# Nanobody substitutions against an ASCH domain-containing protein

The nanobody covered a largely helical surface of an ASCH domain-containing protein from Pseudomonadota, where nonpolar side chains lay among acidic and basic ones. Every structure and binding outcome described here was computed rather than measured.

Target sequence: MQSLEIVARLLPEVRSGKKLHTIRWQERKISPGPMLYVNAEDAADMLIVWVTNVETMPLSAVAHHLGKSKEWPDDVLLAGMREHYPGIDMDSMVEIIHHLPPASD

Starting nanobody (VHH): QVQLQESGGGLVQPGGSLRLSCAASGFTFSKYYMYWVRQAPEKGLEWVSTINPDGSTTYYKDSVKGRFTVSRDNAKNTLYLQMNSLKPEDAAQYYCARFDVLGDFEIYRGQGTQVTVSS

Predicted structure:
């Protein structure tokens, strides 16, 4: 099963259905279907979600595409993304991985 | 729940100084990158500064580099921004922020503190 690491603090957001996508750069390829989120601090803590769509675009297009242009101006988005991806730039091709909330059972 | 409360804003003359503070609660402050962002009237949000969890690495928007210093005190759960040589273009509402980045990019910020620069 395909998997991505996630920081522990975001797993509750995935469980509640508040977090329905993830933005990744130069990580493993993800396809529609089941995907495992693995807690980066506790590999036994994991969660299955269903990936519905994967979109590839420049980082510069992400905020407009997600309806977040007012909240995520280029410099704010870039500063945050560089927290995890120090070499990222606005023309870097990122993947937006959309998923459903976790199954309740 | 995440709570951030900024303070220390005010009215200063060009060339003056201010020190902003941000009290954090509801999360393990020492595990997070912290950010200063600002918003002038009728403008979008603008990134100002970033500091890593232990405070060893800092980043600045080019226009404030050399004038502003970000710092943190993890024992007090407090973020600071020392602003020197203030210019009219620095006038804005200043927010401290925590980002959640591996995901749909959430921004948590307080109500902000106003910095006004006038002669």
């Amino acid at each position: 099963m395909q998997s991505l690491e996630i920081v522990a603090r975001l797993l509750p957001e995935v469980r509640s259905g508040k977090k329905l996508h993830t933005i990744r750069w130069q990580e493993r390829k993800i396809s529609p279907g089941p995907m495992l989120y693995v807690n980066a601090e506790d590999a036994a803590d994991m969660l299955i979600v269903w990936v519905t769509n994967v979109e590839t675009m420049p980082l510069s297009a992400v905020a407009h595409h997600l309806g977040k242009s007012k909240e995520w101006p280029d410099d704010v988005l870039l500063a945050g993304m560089r927290e995890h991806y120090p070499g990222i730039d606005m023309d870097s091709m990122v993947e937006i991985i959309h998923h459903l909330p976790p199954a309740s059972d | 729940q995440v709570q951030l409360q900024e303070s220390g804003g005010g009215l200063v003359q060009p060339g003056g100084s201010l020190r902003l503070s941000c009290a954090a609660s509801g999360f393990t402050f020492s595990k997070y990158y912290m950010y200063w962002v600002r918003q002038a009237p009728e403008k979008g949000l603008e990134w100002v500064s970033t500091i890593n969890p232990d405070g060893s690495t800092t980043y600045y928007k080019d226009s404030v580099k050399g004038r502003f210093t970000v710092s943190r005190d993890n024992a007090k759960n407090t973020l600071y921004l020392q602003m020197n040589s203030l210019k009219p273009e620095d006038a804005a509402q200043y927010y401290c922020a925590r980002f959640d980045v591996l995901g749909d990019f959430e921004i948590y910020r307080g109500q902000g503190t106003q910095v006004t620069v006038s002669s």

Numbering ran sequentially along each chain, not by an antibody scheme. In the starting model, binder CDR3 residues F99, V101, L102 and F105 lay along the target stretch from W72 to Y85. In CDR1, Y33 and Y35 met target E83 and Y32 met target R9, while framework W47 rested on target D75, V76 and A79. Each mutant was made from and compared with the baseline, the best design up to that point.

## 1. Position 99

F to W at position 99 gave a far poorer predicted binder. Binder F99 had rested on target V76 and G80, and the mutant could not be placed reliably. The larger indole may not have fitted so close to the helix.

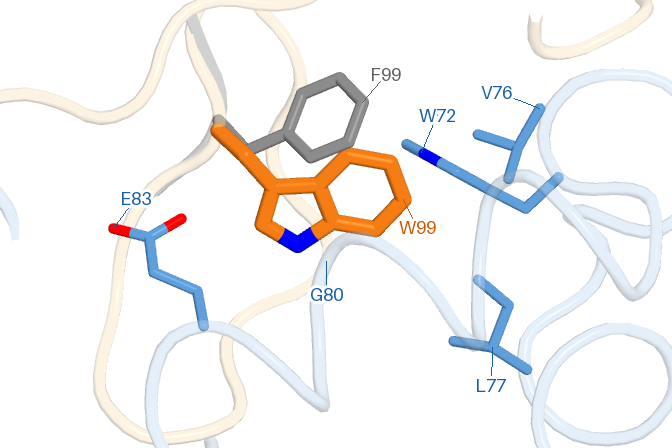
F to W at position 99, with the old side chain gray, the new one orange, and target W72, V76, L77, G80 and E83 blue. Each close-up shows one of several predicted models, with close polar atoms joined by dashes; the text counts only contacts that most of the models share.

## 2. Positions 104 and 105

D to L at position 104 with F to N at position 105 brought a predicted gain and became the baseline. Binder D104 had only grazed target K18 and K19, whereas L104 nestled among target I23, A63, L66, K68 and W72, with backbone hydrogen bonds to K68 and W72. Binder N105 gave up the phenyl ring's packing against target W72, V76, L77 and G80, but kept the backbone hydrogen bond to W72 and added a hydrogen bond to target E13.

Nearby, binder L102 now paired backbone to backbone with target I23, and binder G103 made a backbone hydrogen bond to target H21. Binder D100 lost its salt bridge with target R9 and approached the like charge of target E13. Burying the leucine and engaging the strand plausibly outweighed those costs, though neither substitution was tested alone.

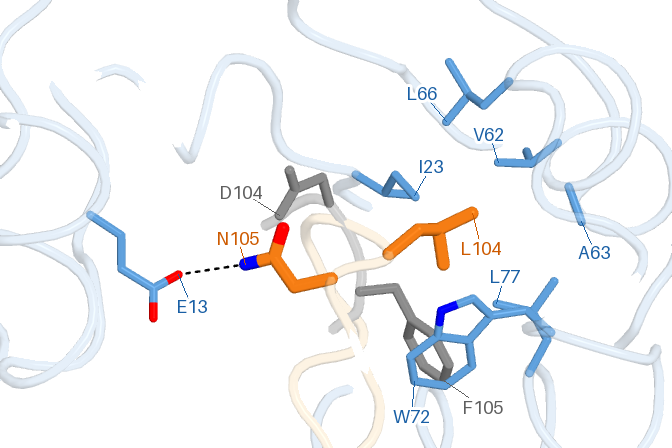
D to L at position 104 and F to N at position 105, with target E13, I23, A63, L66 and W72.

## 3. Position 31

K to N at position 31 produced a large predicted loss. Binder K31 had made only glancing contact with target E41, which did not explain why the mutant lacked a dependable pose.

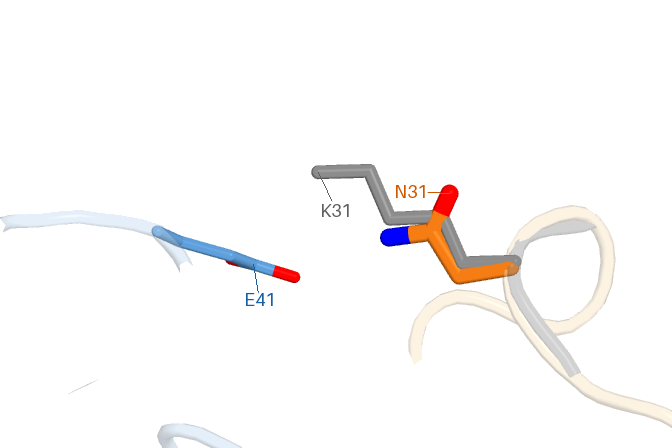
K to N at position 31, laid onto the baseline pose beside target E41.

## 4. Position 33

With Y to K at position 33, the nanobody was a much poorer predicted binder. Binder Y33 had lain against target E83. Lysine offered a complementary charge, yet no convincing complex emerged, suggesting that it could not replace the tyrosine's flat surface.

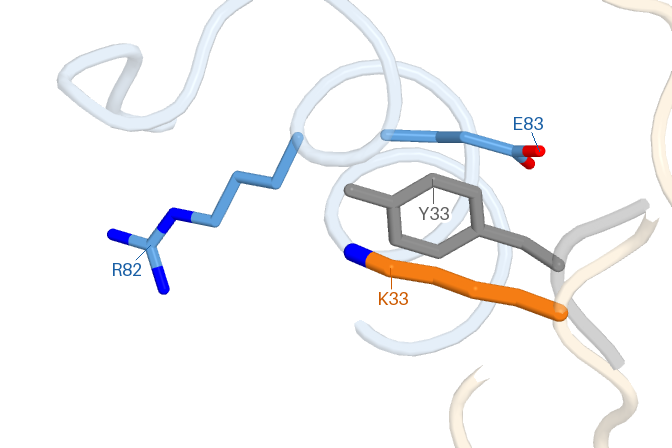
Y to K at position 33, with target R82 and E83.

## 5. Positions 33 and 102

Y to F at position 33 and L to V at position 102 together led to a large predicted loss. Binder Y33, beside target E83, lost its hydroxyl, while binder L102, which had reached target M81 and H84, was shortened. The mutant's placement was uncertain, and either change could have been responsible.

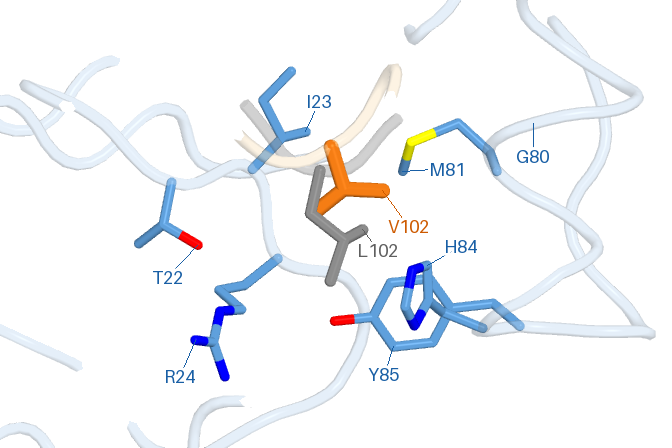
L to V at position 102, with target I23, M81, H84 and their neighbours.

## 6. Position 32

Y to D at position 32 made a better predicted binder and was carried into the baseline. Binder Y32 had leaned against target R9, and D32 formed a salt bridge with it. Pairing that arginine with a carboxylate probably outweighed the contacts lost elsewhere: binder L45 against target P73, the salt bridge from binder K61 to target D75, and the backbone hydrogen bond from binder L104 to target K68.

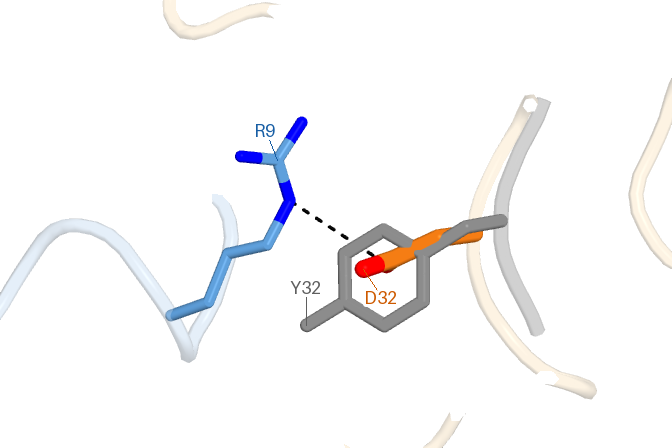
Y to D at position 32, with target R9.

## 7. Positions 31 and 35

K to F at position 31 plus Y to R at position 35 yielded a far poorer predicted binder. In this baseline, binder K31 had a salt bridge with target E41, and binder Y35 covered target A79 and G80 while hydrogen bonding to E83. The mutant had no reliable pose. Arginine may have suited those small helix residues badly, but its effect was not isolated.

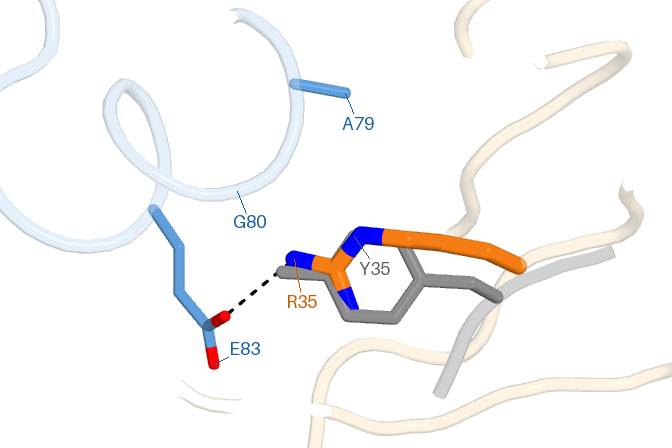
Y to R at position 35, with target A79, G80 and E83.

## 8. Positions 101 and 102

V to I at position 101 with L to W at position 102 resulted in a predicted loss. Binder I101 kept the valine's contacts with target W72, G80 and M81 and added L77. Binder W102 retained target H84 and the backbone pairing with I23, but left M81, reaching target E5, I6 and R24 and making a backbone hydrogen bond to T22. The wider footprint did not help, and the contacts gave no clear reason.

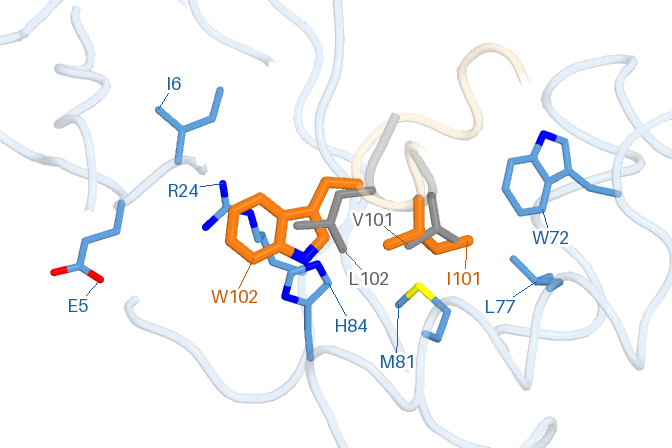
V to I at position 101 and L to W at position 102, with target E5, I6, R24, L77, M81 and H84.

## 9. Position 104

L to N at position 104 caused a large predicted loss. Binder L104 had sat among target I23, A63, L66, K68 and W72, whereas N104 touched only target K18. Binder F99 also lost its contacts with target R9 and W72. An amide of similar size apparently could not occupy the mostly nonpolar pocket, which supported the leucine's role as an anchor.

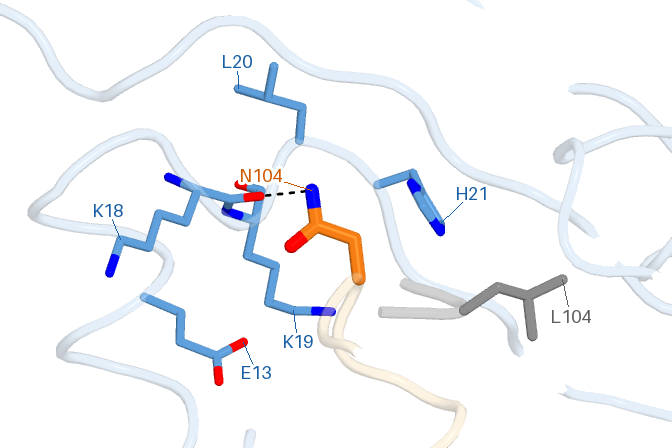
L to N at position 104, with the old binder laid onto the new pose near target E13, K18, K19 and H21.

## 10. Position 31

K to N at position 31, now on the baseline carrying D32, left predicted binding essentially unchanged. The salt bridge with target E41 disappeared and binder N31 found no lasting partner, while binder K61 regained its bridge with target D75. The lysine seemed dispensable here, so the large loss in mutant 3 may have depended on the surrounding sequence.

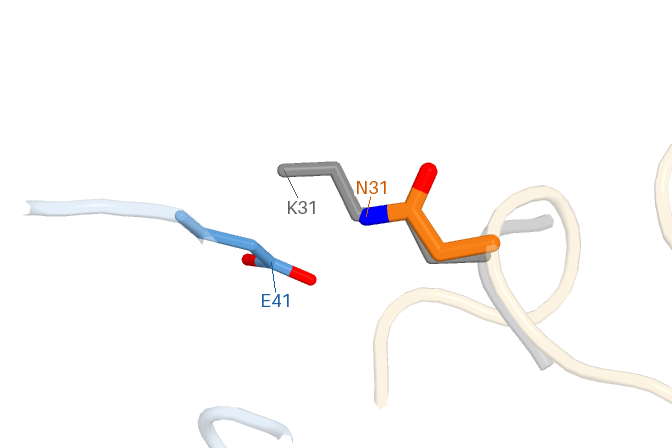
K to N at position 31, with target E41.

## 11. Positions 102 and 107

Combining L to S at position 102 with I to R at position 107 made a much poorer predicted binder. Binder L102 had contacted target M81 and H84, and binder I107 had rested on target W72. Both became polar, plausibly weakening that packing, although no trustworthy pose was available to show it.

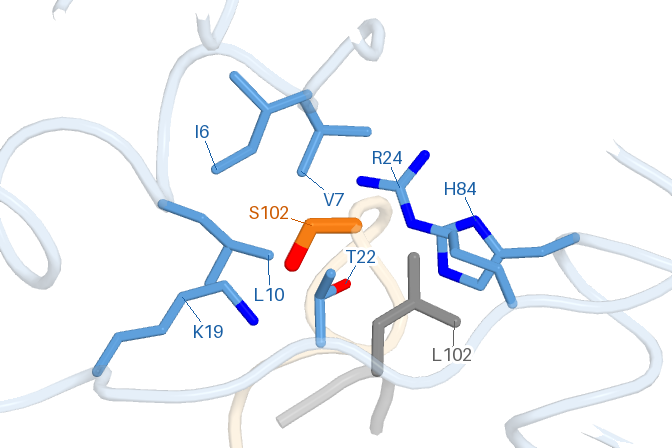
L to S at position 102, laid onto the baseline pose near target T22, R24 and H84.

## 12. Positions 99 and 100

F to W at position 99 and D to F at position 100 gave a large predicted loss. Binder F99 had touched target W72, V76 and G80, and binder D100 again had a salt bridge with target R9 in this baseline. The mutant, which could not be positioned with confidence, removed that charge and repeated a substitution that had already fared badly alone.

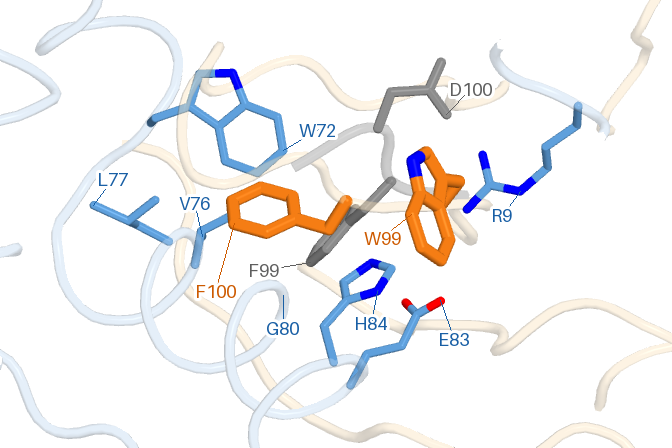
F to W at position 99 and D to F at position 100, laid onto the baseline pose near target R9, W72, V76 and G80.

## 13. Positions 35 and 107

The mutant with Y to A at position 35 and I to V at position 107 was a far poorer predicted binder. Both substitutions trimmed contacting side chains, binder Y35 at target A79, G80 and E83 and binder I107 at target W72. Lost surface was a likely cause, but the complex remained unresolved.

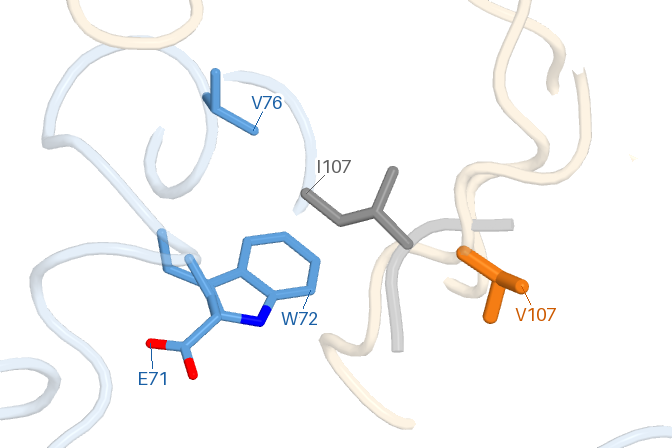
I to V at position 107, laid onto the baseline pose near target E71, W72 and V76.

## 14. Positions 104 and 105

L to W at position 104 with N to W at position 105 brought a large predicted loss. Binder W104 merely brushed target H21 and K68 instead of filling the leucine's pocket, and binder W105 skimmed target W72 without the asparagine's hydrogen bonds. The backbone bonds from binder L102 and G103 to target I23 and H21 also vanished, suggesting that the loop could not seat itself with so much bulk.

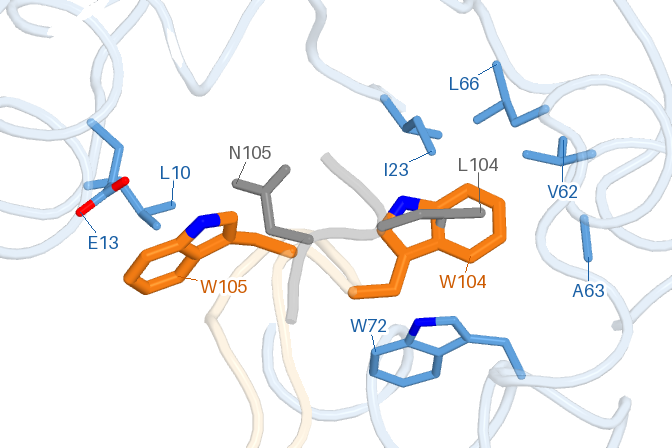
L to W at position 104 and N to W at position 105, with target E13, I23, A63, L66 and W72.

## 15. Position 107

I to E at position 107 left a much poorer predicted binder. Binder I107 had lain against target W72, and the mutant found no credible pose. A carboxylate was probably a poor replacement for a hydrocarbon beside that indole.

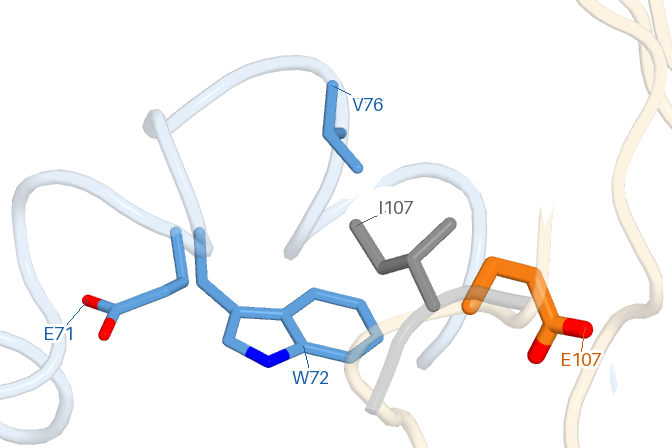
I to E at position 107, laid onto the baseline pose near target E71, W72 and V76.

## 16. Positions 100 and 101

For D to T at position 100 with V to F at position 101, the predicted loss was large. Threonine removed the charge paired with target R9, while phenylalanine added bulk where binder V101 had fitted against target W72, G80 and M81. The binding mode became uncertain, and the two effects could not be separated.

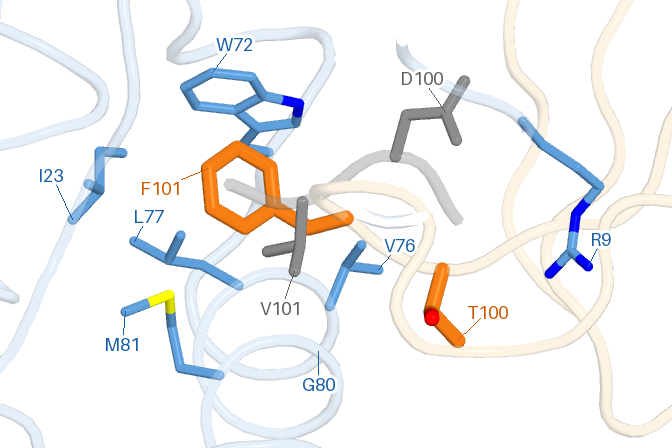
D to T at position 100 and V to F at position 101, with target R9, W72, G80 and M81.

## 17. Positions 99 and 105

F to Q at position 99 and N to Y at position 105 produced a far poorer predicted binder. The binder lost both the ring that met target W72, V76 and G80 and the asparagine that hydrogen bonded to target E13. Either could have accounted for the lack of a well-defined complex.

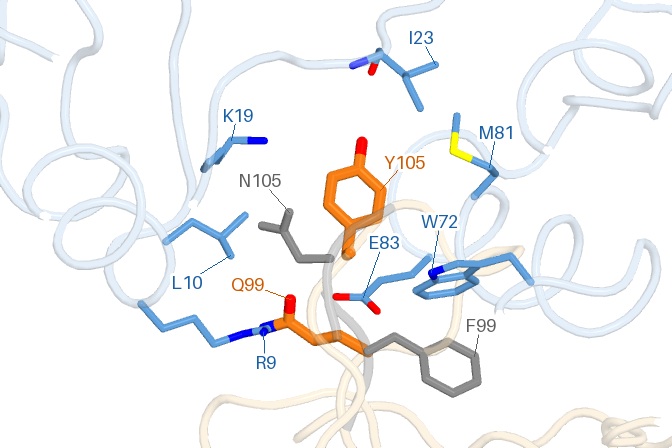
F to Q at position 99 and N to Y at position 105, laid onto the baseline pose near target R9, I23, W72 and M81.

## 18. Position 107

I to H at position 107 led to a large predicted loss. No dependable pose showed what became of the contact with target W72. As with glutamate, a more polar side chain seemed unable to stand in for isoleucine.

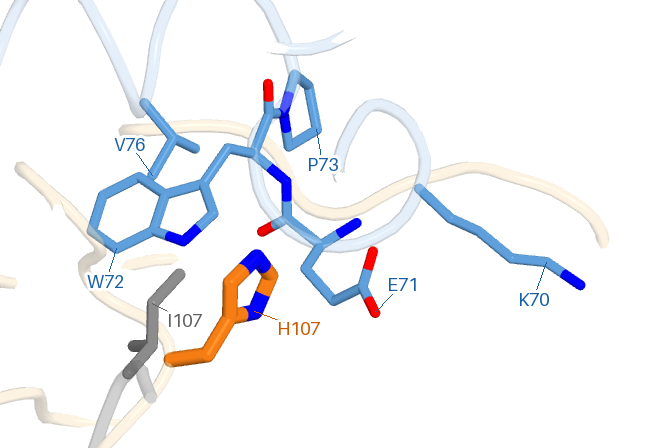
I to H at position 107, laid onto the baseline pose near target E71, W72, P73 and V76.

## 19. Positions 98 and 107

R to Q at position 98 with I to L at position 107 gave a much poorer predicted binder. Binder R98 had touched target R9 despite their like charges, and binder I107 had met target W72. Although the mutant removed that repulsion and kept position 107 nonpolar, it could not be placed reliably. The arginine's packing or the isoleucine's exact shape may have mattered.

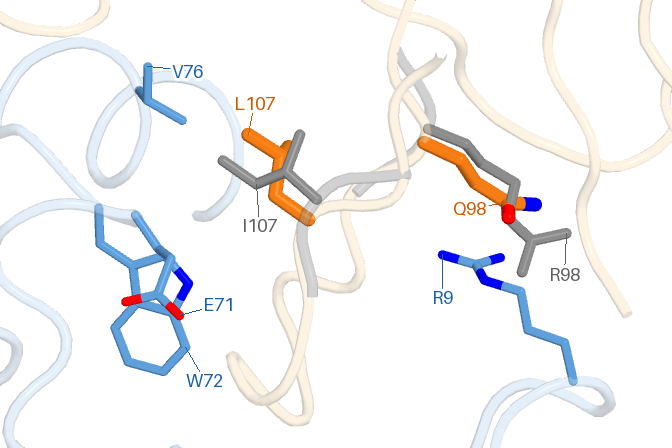
R to Q at position 98 and I to L at position 107, with target R9, E71, W72 and V76.

## The final design

Mutant 6 was the best design overall and a far better predicted binder than the start, although its modelled interface was only moderately confident. It carried Y to D at position 32, D to L at position 104 and F to N at position 105.

Final sequence: QVQLQESGGGLVQPGGSLRLSCAASGFTFSKDYMYWVRQAPEKGLEWVSTINPDGSTTYYKDSVKGRFTVSRDNAKNTLYLQMNSLKPEDAAQYYCARFDVLGLNEIYRGQGTQVTVSS

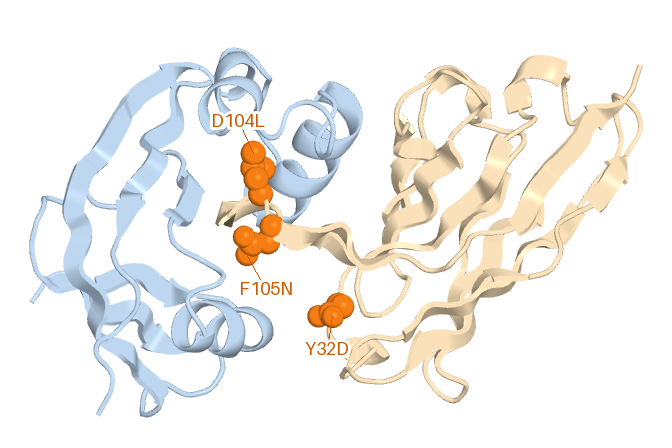
The final complex, with the target pale blue, the binder pale orange and the side chains that differed from the start as orange spheres.

## What the predictions favored

The predictions favored a CDR3 with moderately sized nonpolar side chains around target W72. Binder L104 occupied the pocket beside target I23, A63 and L66, with binder F99, V101 and I107 also meeting W72 and binder L102 covering target M81 and H84. Backbone bonds from binder positions 102 and 103 tied the loop to the target strand at I23 and H21.

Around that core, they favored an acid at binder position 32 facing target R9, and the best design had a small hydrogen-bonding side chain at 105 facing target E13. It also retained binder D100 near target R9, tyrosines at 33 and 35 against target E83, and framework W47, which was never varied. The salt bridge from binder K31 appeared optional once D32 was present.

The predictions disfavored tryptophan at binder position 99, lysine at 33, and the polar replacements tried at 104 and 107. Larger aromatics at 100, 101, 102, 104 and 105 also accompanied predicted losses, but only in double mutants, so that warning was less certain for any single position.